# Substitutions in a minibinder directed at an SCP2 domain-containing protein

The starting design is a 68-residue minibinder that rests its second and third helices against an SCP2 domain-containing protein from *Akanthomyces muscarius*. None of these binders has been made or assayed, and all structures and binding effects are computed.

Target sequence: MSSQNTDQADSSQALKCVESRLANEEDRTALISRINAVIAFNIGSESWSVDLKQTGTISKPASESRDMTITVSDEDFMKIHNKKLNAQMAGMQGKLKFDPKDMGLLHKVAYLW

Starting design: MSFEELRIEALTFLAEFAKQNLNDEELKIVKHMVKIVREIETYEELQQAYDIMRSYMEKLRERKEKQQ

Structure prediction before any mutation:
Amino acid sequence: MSSQNTDQADSSQALKCVESRLANEEDRTALISRINAVIAFNIGSESWSVDLKQTGTISKPASESRDMTITVSDEDFMKIHNKKLNAQMAGMQGKLKFDPKDMGLLHKVAYLW
Amino acid sequence: MSFEELRIEALTFLAEFAKQNLNDEELKIVKHMVKIVREIETYEELQQAYDIMRSYMEKLRERKEKQQ
Repeated sequence: MSSQNTDQADSSQALKCVESRLANEEDRTALISRINAVIAFNIGSESWSVDLKQTGTISKPASESRDMTITVSDEDFMKIHNKKLNAQMAGMQGKLKFDPKDMGLLHKVAYLW
Repeated sequence: MSFEELRIEALTFLAEFAKQNLNDEELKIVKHMVKIVREIETYEELQQAYDIMRSYMEKLRERKEKQQ
């Protein structure tokens, strides 16, 4: 008996984009070098983290050992990914939620998008 | 200019801009920006945030003038 639930609404495009970047060894190594942090993402109801400090791997559920937590809609993540929205501008507008003490790291996370 | 002088300048800019005819969503954004400006811990990050705020507010002013 096979599952009939291939819900597109449960699968964030953001997670797929990050997985794709991590699958390429050169991209993964560059991301670790440039960002050097564990970033937790809350995308809609979905939560996961990416270790760009050591392993270059995604954790679901999100790692408690995170350097930053970013909350953003999948739509806005994809706008940033497609260069239609600047991440720092989104943060200043409240579209992307983050701890202001992490503003410098938010700048670096732009390399991931 | 000192770090705290820059923070005061950015907060003053936001306070003066908030006196304009802003709708509820625009005012929420200004309040959010005030919170960020108060919590930033380095000069470089504050200068970057201030530059971004000025760019956003200029675009908003231009949009409102065209709607008259």

The binder's Met33, Ile36, Ala49, Ile52 and Met53 gather around the target's Met92, while Glu39, Glu41 and Glu45 lie along target residues 99 to 104. Throughout, residues numbered above 68 belong to the target. Each mutant is built on and compared with the current lead, initially the starting design.

## 1. M33R and E39K

In the binder's second helix, Met33 packs against target Met92, and Glu39 touches Pro100 near the like-charged Asp99. With both substitutions present, predicted binding appears diminished, and no reliable pose emerges. Lysine should suit a neighbouring aspartate, but arginine may cost more by bringing charge to a nonpolar contact.

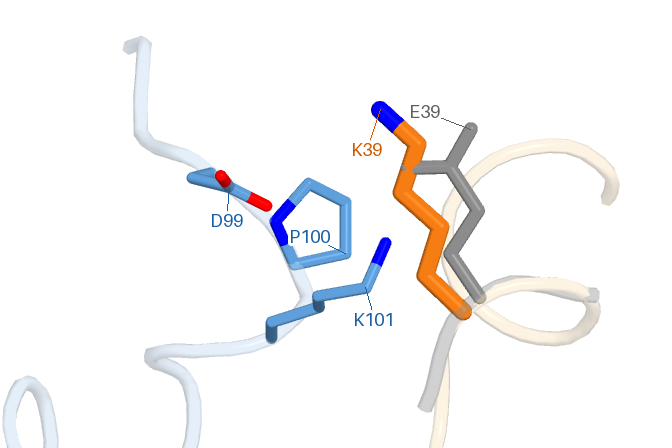
E39K overlaid on the earlier pose near Asp99, Pro100 and Lys101, with the old side chain gray, the new one orange and target residues blue. Throughout, dashed lines are the polar contacts of just the one model drawn; the description keeps to bonds found in a majority of the models.

## 2. E39Y and A49Y

Glu39 lies against target Pro100, and Ala49, in the third helix, against Met92. The mutant is modelled to engage the target less strongly than the current lead. Its placement is uncertain; a ring may not fit where alanine sat, although either tyrosine could be responsible.

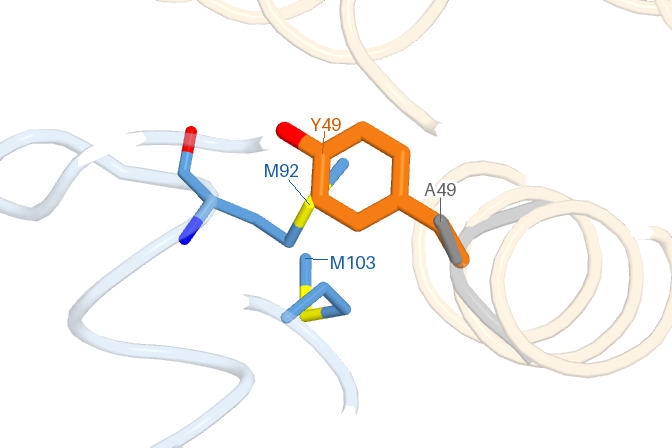
A49Y overlaid on the earlier pose beside target Met92 and Met103.

## 3. E45Y and I52R

Glu45 contacts target Met103 and Gly104, hydrogen-bonding to the latter's backbone, while Ile52 packs against Gln88, Met89 and Met92. This mutant is expected to lose affinity. It has no dependable pose, perhaps because arginine is poorly suited to lying between two methionines.

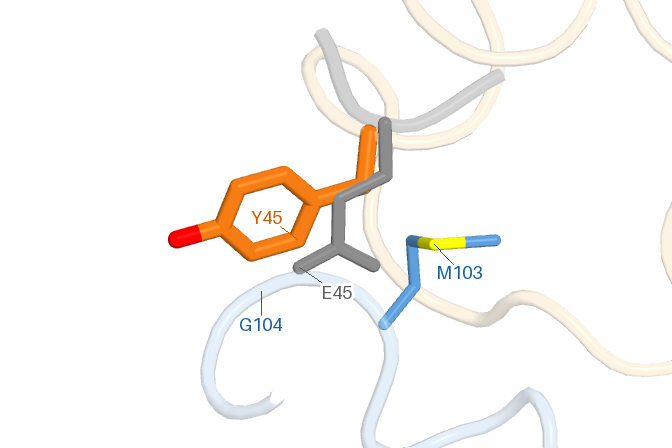
E45Y beside target Met103 and Gly104.

## 4. E45K and Y56H

These substitutions replace Glu45, the partner of target Gly104, and Tyr56, which leans on Met89. The binder bearing them is predicted to hold the target less well than the current lead. No arrangement is modelled with confidence. Charge reversal or the smaller, more polar ring could account for the loss.

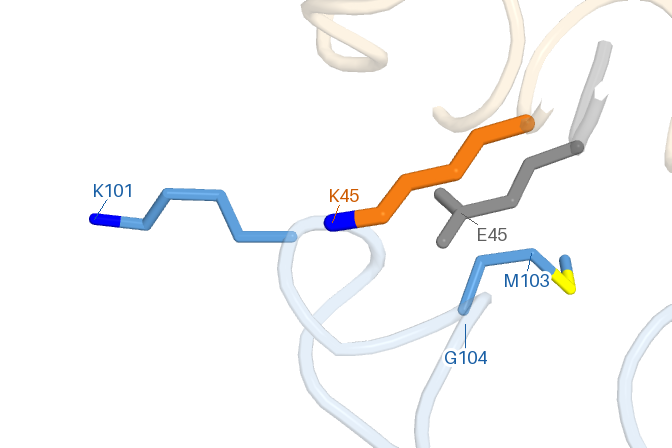
E45K near target Lys101, Met103 and Gly104.

## 5. H32N and S55Q

His32 hydrogen-bonds to the backbone of target Gly91 and touches Met92, Gln93 and Gly94; Ser55 makes no steady contact. Together the substitutions produce tighter computed binding, and the mutant becomes the current lead. Asn32 bonds to the backbones of both Gly91 and Met92, while Gln55 only grazes Met89. A compact amide plausibly suits this exposed backbone, though its contribution is not isolated.

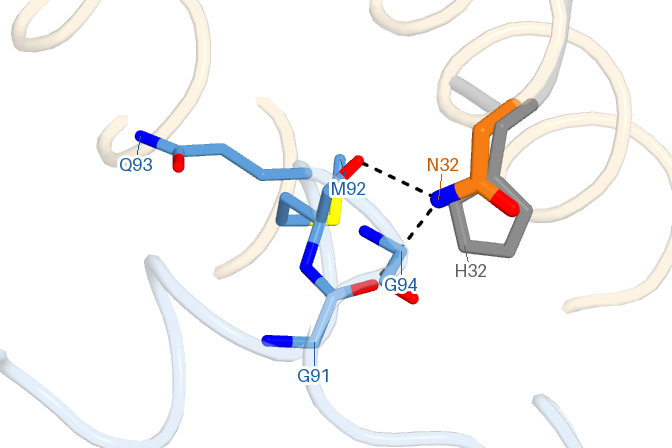
H32N beside target Gly91, Met92, Gln93 and Gly94.

## 6. A49L and M53P

Ala49 and Met53 both pack against target Met92. All told, the mutant is predicted to bind far more weakly, and it adopts no convincing pose. Proline probably disrupts the third helix, and leucine may crowd the methionine.

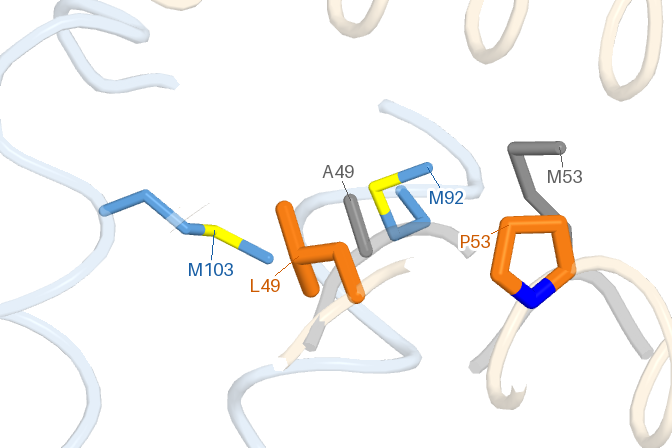
A49L and M53P overlaid on the earlier pose near target Met92 and Met103.

## 7. E45Q and Q48T

Glu45 bonds to target Gly104, and Gln48 brushes Met103, Gly104 and His107. With these substitutions, modelled binding appears reduced. The pose is unresolved, and the former contacts do not explain why such modest changes should matter.

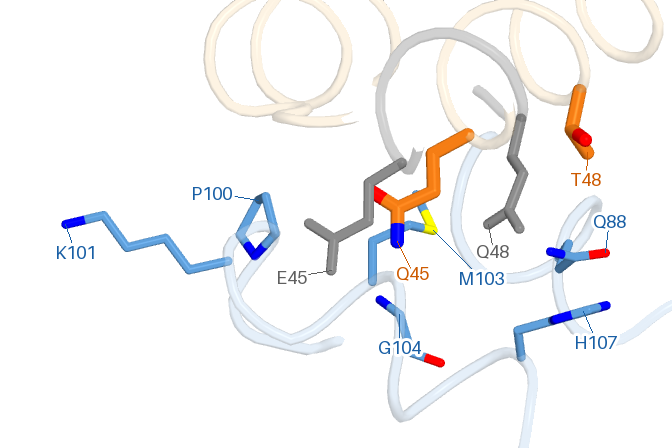
E45Q and Q48T near target Met103, Gly104 and His107.

## 8. E41N

Glu41, in the loop between the two contacting helices, rests against target Lys101. The mutant is predicted to engage the target about as strongly as the current lead, which is retained. Asn41 scarcely reaches the lysine, suggesting that neither this contact nor the negative charge contributes much.

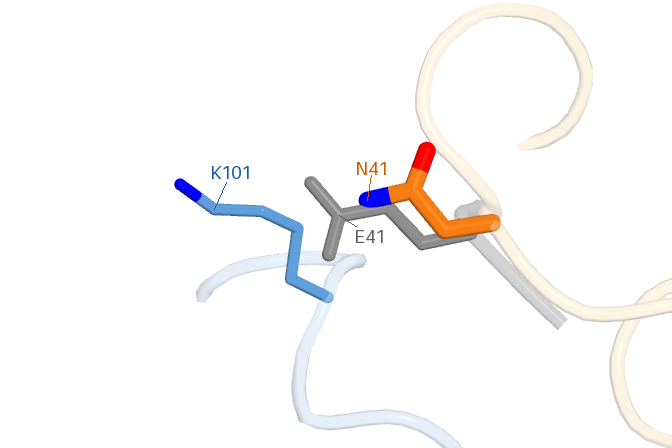
E41N beside target Lys101.

## 9. M33R

Here Met33, which packs against target Met92, is replaced alone. The mutant is expected to lose much of its affinity, and no trustworthy pose is found. Arginine is thus sufficient for a large predicted loss, probably because it puts a charge into the nonpolar cluster around Met92.

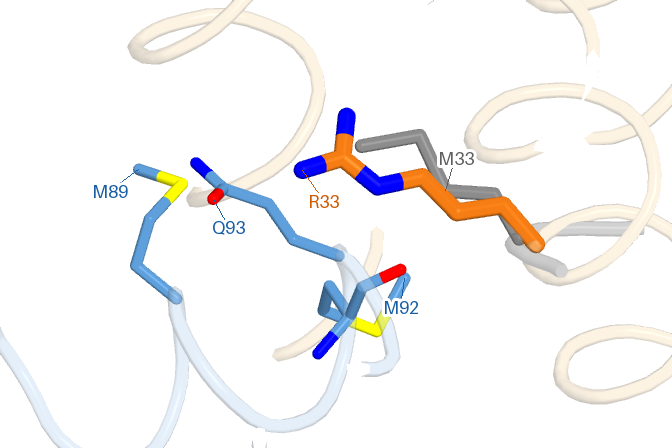
M33R overlaid on the earlier pose near target Met89, Met92 and Gln93.

## 10. A49Q and I52N

Ala49 touches target Met92, and Ile52 spans Gln88, Met89 and Met92. The binder carrying both amides is predicted to adhere less well than the current lead. Its position is poorly defined, consistent with polar groups being unwelcome against the methionines.

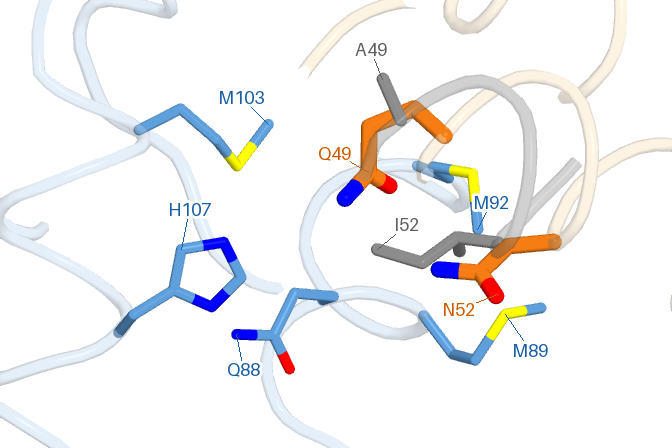
I52N and A49Q near target Gln88, Met89, Met92 and Met103.

## 11. I40P

The loop residue Ile40 makes only glancing contact with target Pro100. Proline here produces much looser computed binding, with no settled pose. So light a contact hardly explains the loss; proline may instead distort the loop that positions the two helices.

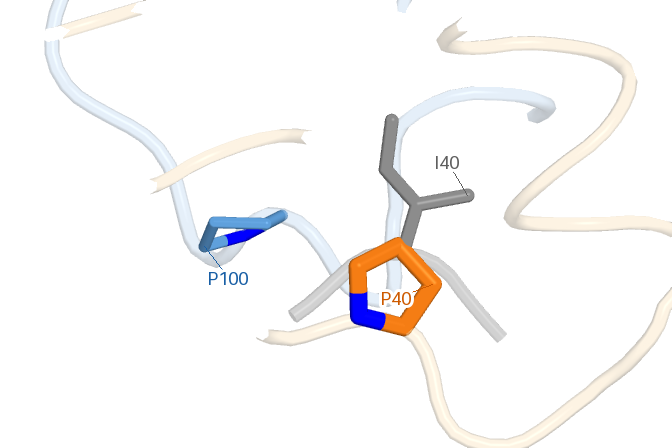
I40P beside target Pro100.

## 12. I36W and E45S

Ile36 packs against target Met92, Phe98 and Pro100, and Glu45 against Met103 and Gly104. Overall, this mutant binds more weakly in the prediction. Trp36 additionally reaches Gly91 and Met103, Ser45 keeps the Gly104 hydrogen bond, and binder Tyr56 gains contact with Met92. However, Asn32 loses its bond to Gly91, and Ala49 leaves Met92. The bulky ring may widen its own contacts by displacing its neighbours.

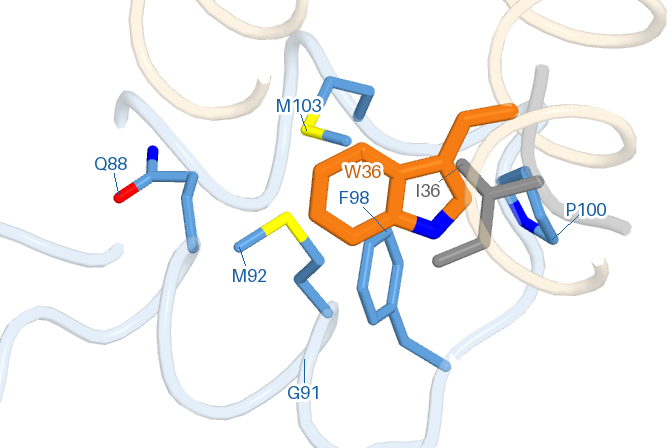
I36W among target Gly91, Met92, Phe98, Pro100 and Met103.

## 13. E45K and I52L

Glu45 adjoins target Met103 and Gly104, while Ile52 covers Gln88, Met89 and Met92. In the presence of both substitutions, predicted binding appears essentially unaffected, and neither is carried forward. Lys45 keeps its packing partners and now bonds to the backbone of Lys101; Leu52 preserves the contacts of isoleucine. Position 45 apparently need not be acidic, which casts suspicion on Y56H in mutant 4.

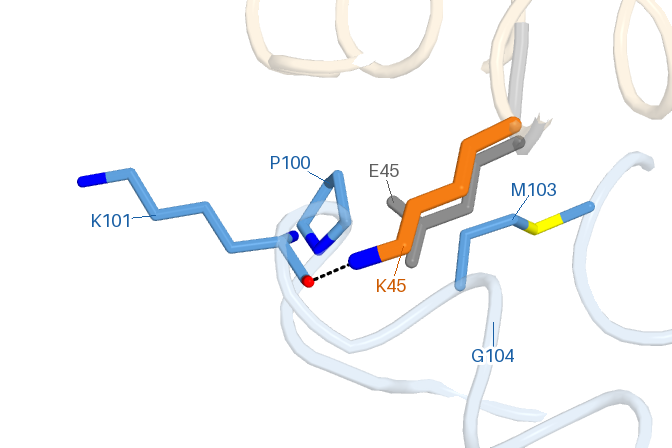
E45K near target Pro100, Lys101, Met103 and Gly104.

## 14. Q48I and I52E

Gln48 skims target Met103, Gly104 and His107, and Ile52 sits against Gln88 and the Met89–Met92 pair. The mutant is modelled to engage the target far less strongly than the current lead and cannot be placed reliably. A carboxylate against methionines is the likelier cause, in keeping with the other mutants that make position 52 polar.

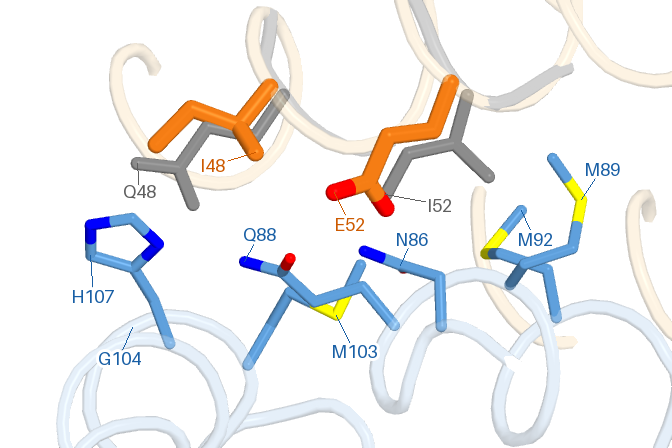
I52E and Q48I overlaid on the earlier pose near target Gln88, Met89, Met92 and Met103.

## 15. M33L and E39D

Met33 contacts target Met92, and Glu39 lies on Pro100 close to Asp99. This mutant is expected to lose affinity sharply, and no credible pose remains. Branched leucine may not reproduce the fit of methionine, while aspartate retains the negative charge and favours helices less. The two effects cannot be separated.

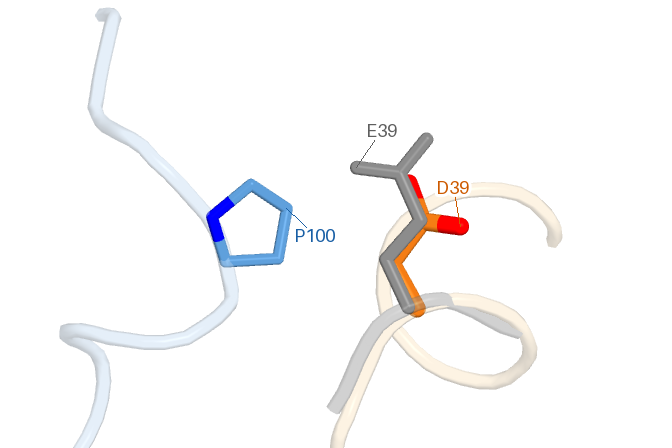
E39D overlaid on the earlier pose beside target Pro100.

## 16. I36V and I52L

Ile36 meets target Met92, Phe98 and Pro100, and Ile52 meets Gln88, Met89 and Met92. The binder bearing both substitutions is predicted to hold the target better and becomes the current lead. Val36 retains Met92 and Pro100, Leu52 keeps all its predecessor's partners, and binder Asn32 now packs against Gln93. Slightly less bulk at position 36 may let the helix seat more closely, although neither substitution is tested alone.

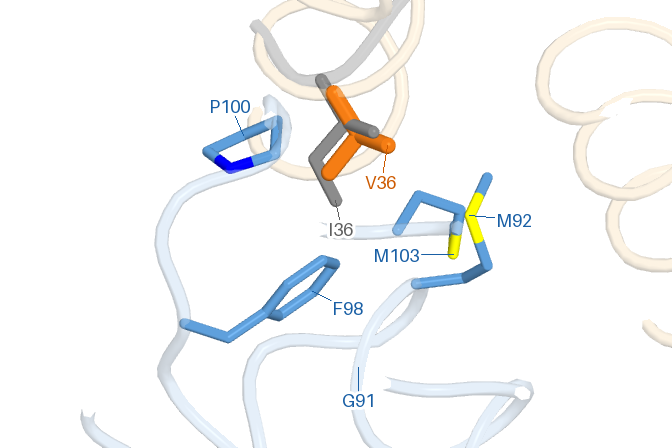
I36V near target Met92, Phe98 and Pro100.

## 17. E39G

Glu39 still packs against target Pro100, with its carboxylate near Asp99. Glycine produces tighter computed binding, and this mutant becomes the current lead. Gly39 only just touches Pro100 and Lys101. Relief of charge repulsion without added bulk is a plausible reason; lysine and tyrosine also remove the acid, but their accompanying substitutions obscure their effects.

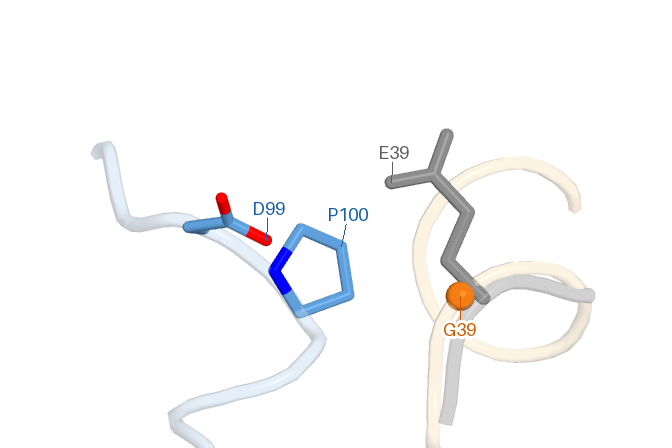
E39G beside target Asp99 and Pro100.

## The final design and what the target favours

Mutant 17 is the best design overall, carrying H32N, I36V, E39G, I52L and S55Q. It is predicted to bind far better than the starting design, through a confidently modelled interface.

Final design: MSFEELRIEALTFLAEFAKQNLNDEELKIVKNMVKVVRGIETYEELQQAYDLMRQYMEKLRERKEKQQ

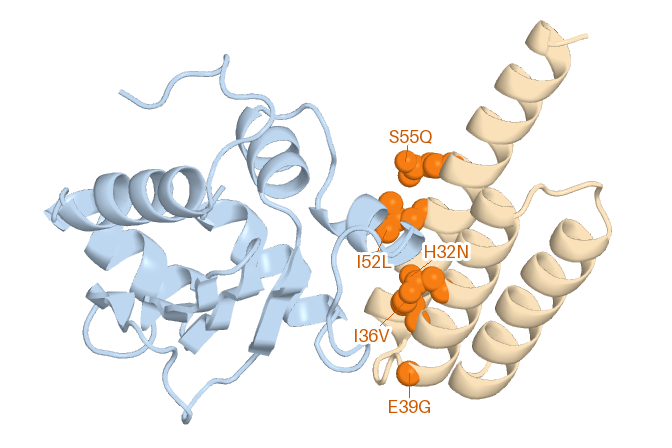
The final complex, with the target pale blue, the binder pale orange and side chains that differ from the start as orange spheres.

The predictions favour a close-fitting nonpolar cluster around target Met92, supplied by the binder's Met33, Val36, Ala49, Leu52 and Met53. Val36 also touches target Phe98 in the final model, and Ile29 and Tyr56 extend the packing to Gln93, with Tyr56 covering Met89 as well. At position 32, they favour a small amide that hydrogen-bonds to the target backbone at Gly91 and Met92. At position 39, near target Asp99, they favour glycine over glutamate. Positions 41 and 45 appear more permissive, accepting asparagine and lysine respectively in at least one mutant.

The predictions most clearly disfavour arginine at position 33 and proline at position 40. On the weaker evidence of paired substitutions, they also argue against polar or charged residues at 52, anything larger than alanine at 49, tryptophan at 36 and proline within the third helix.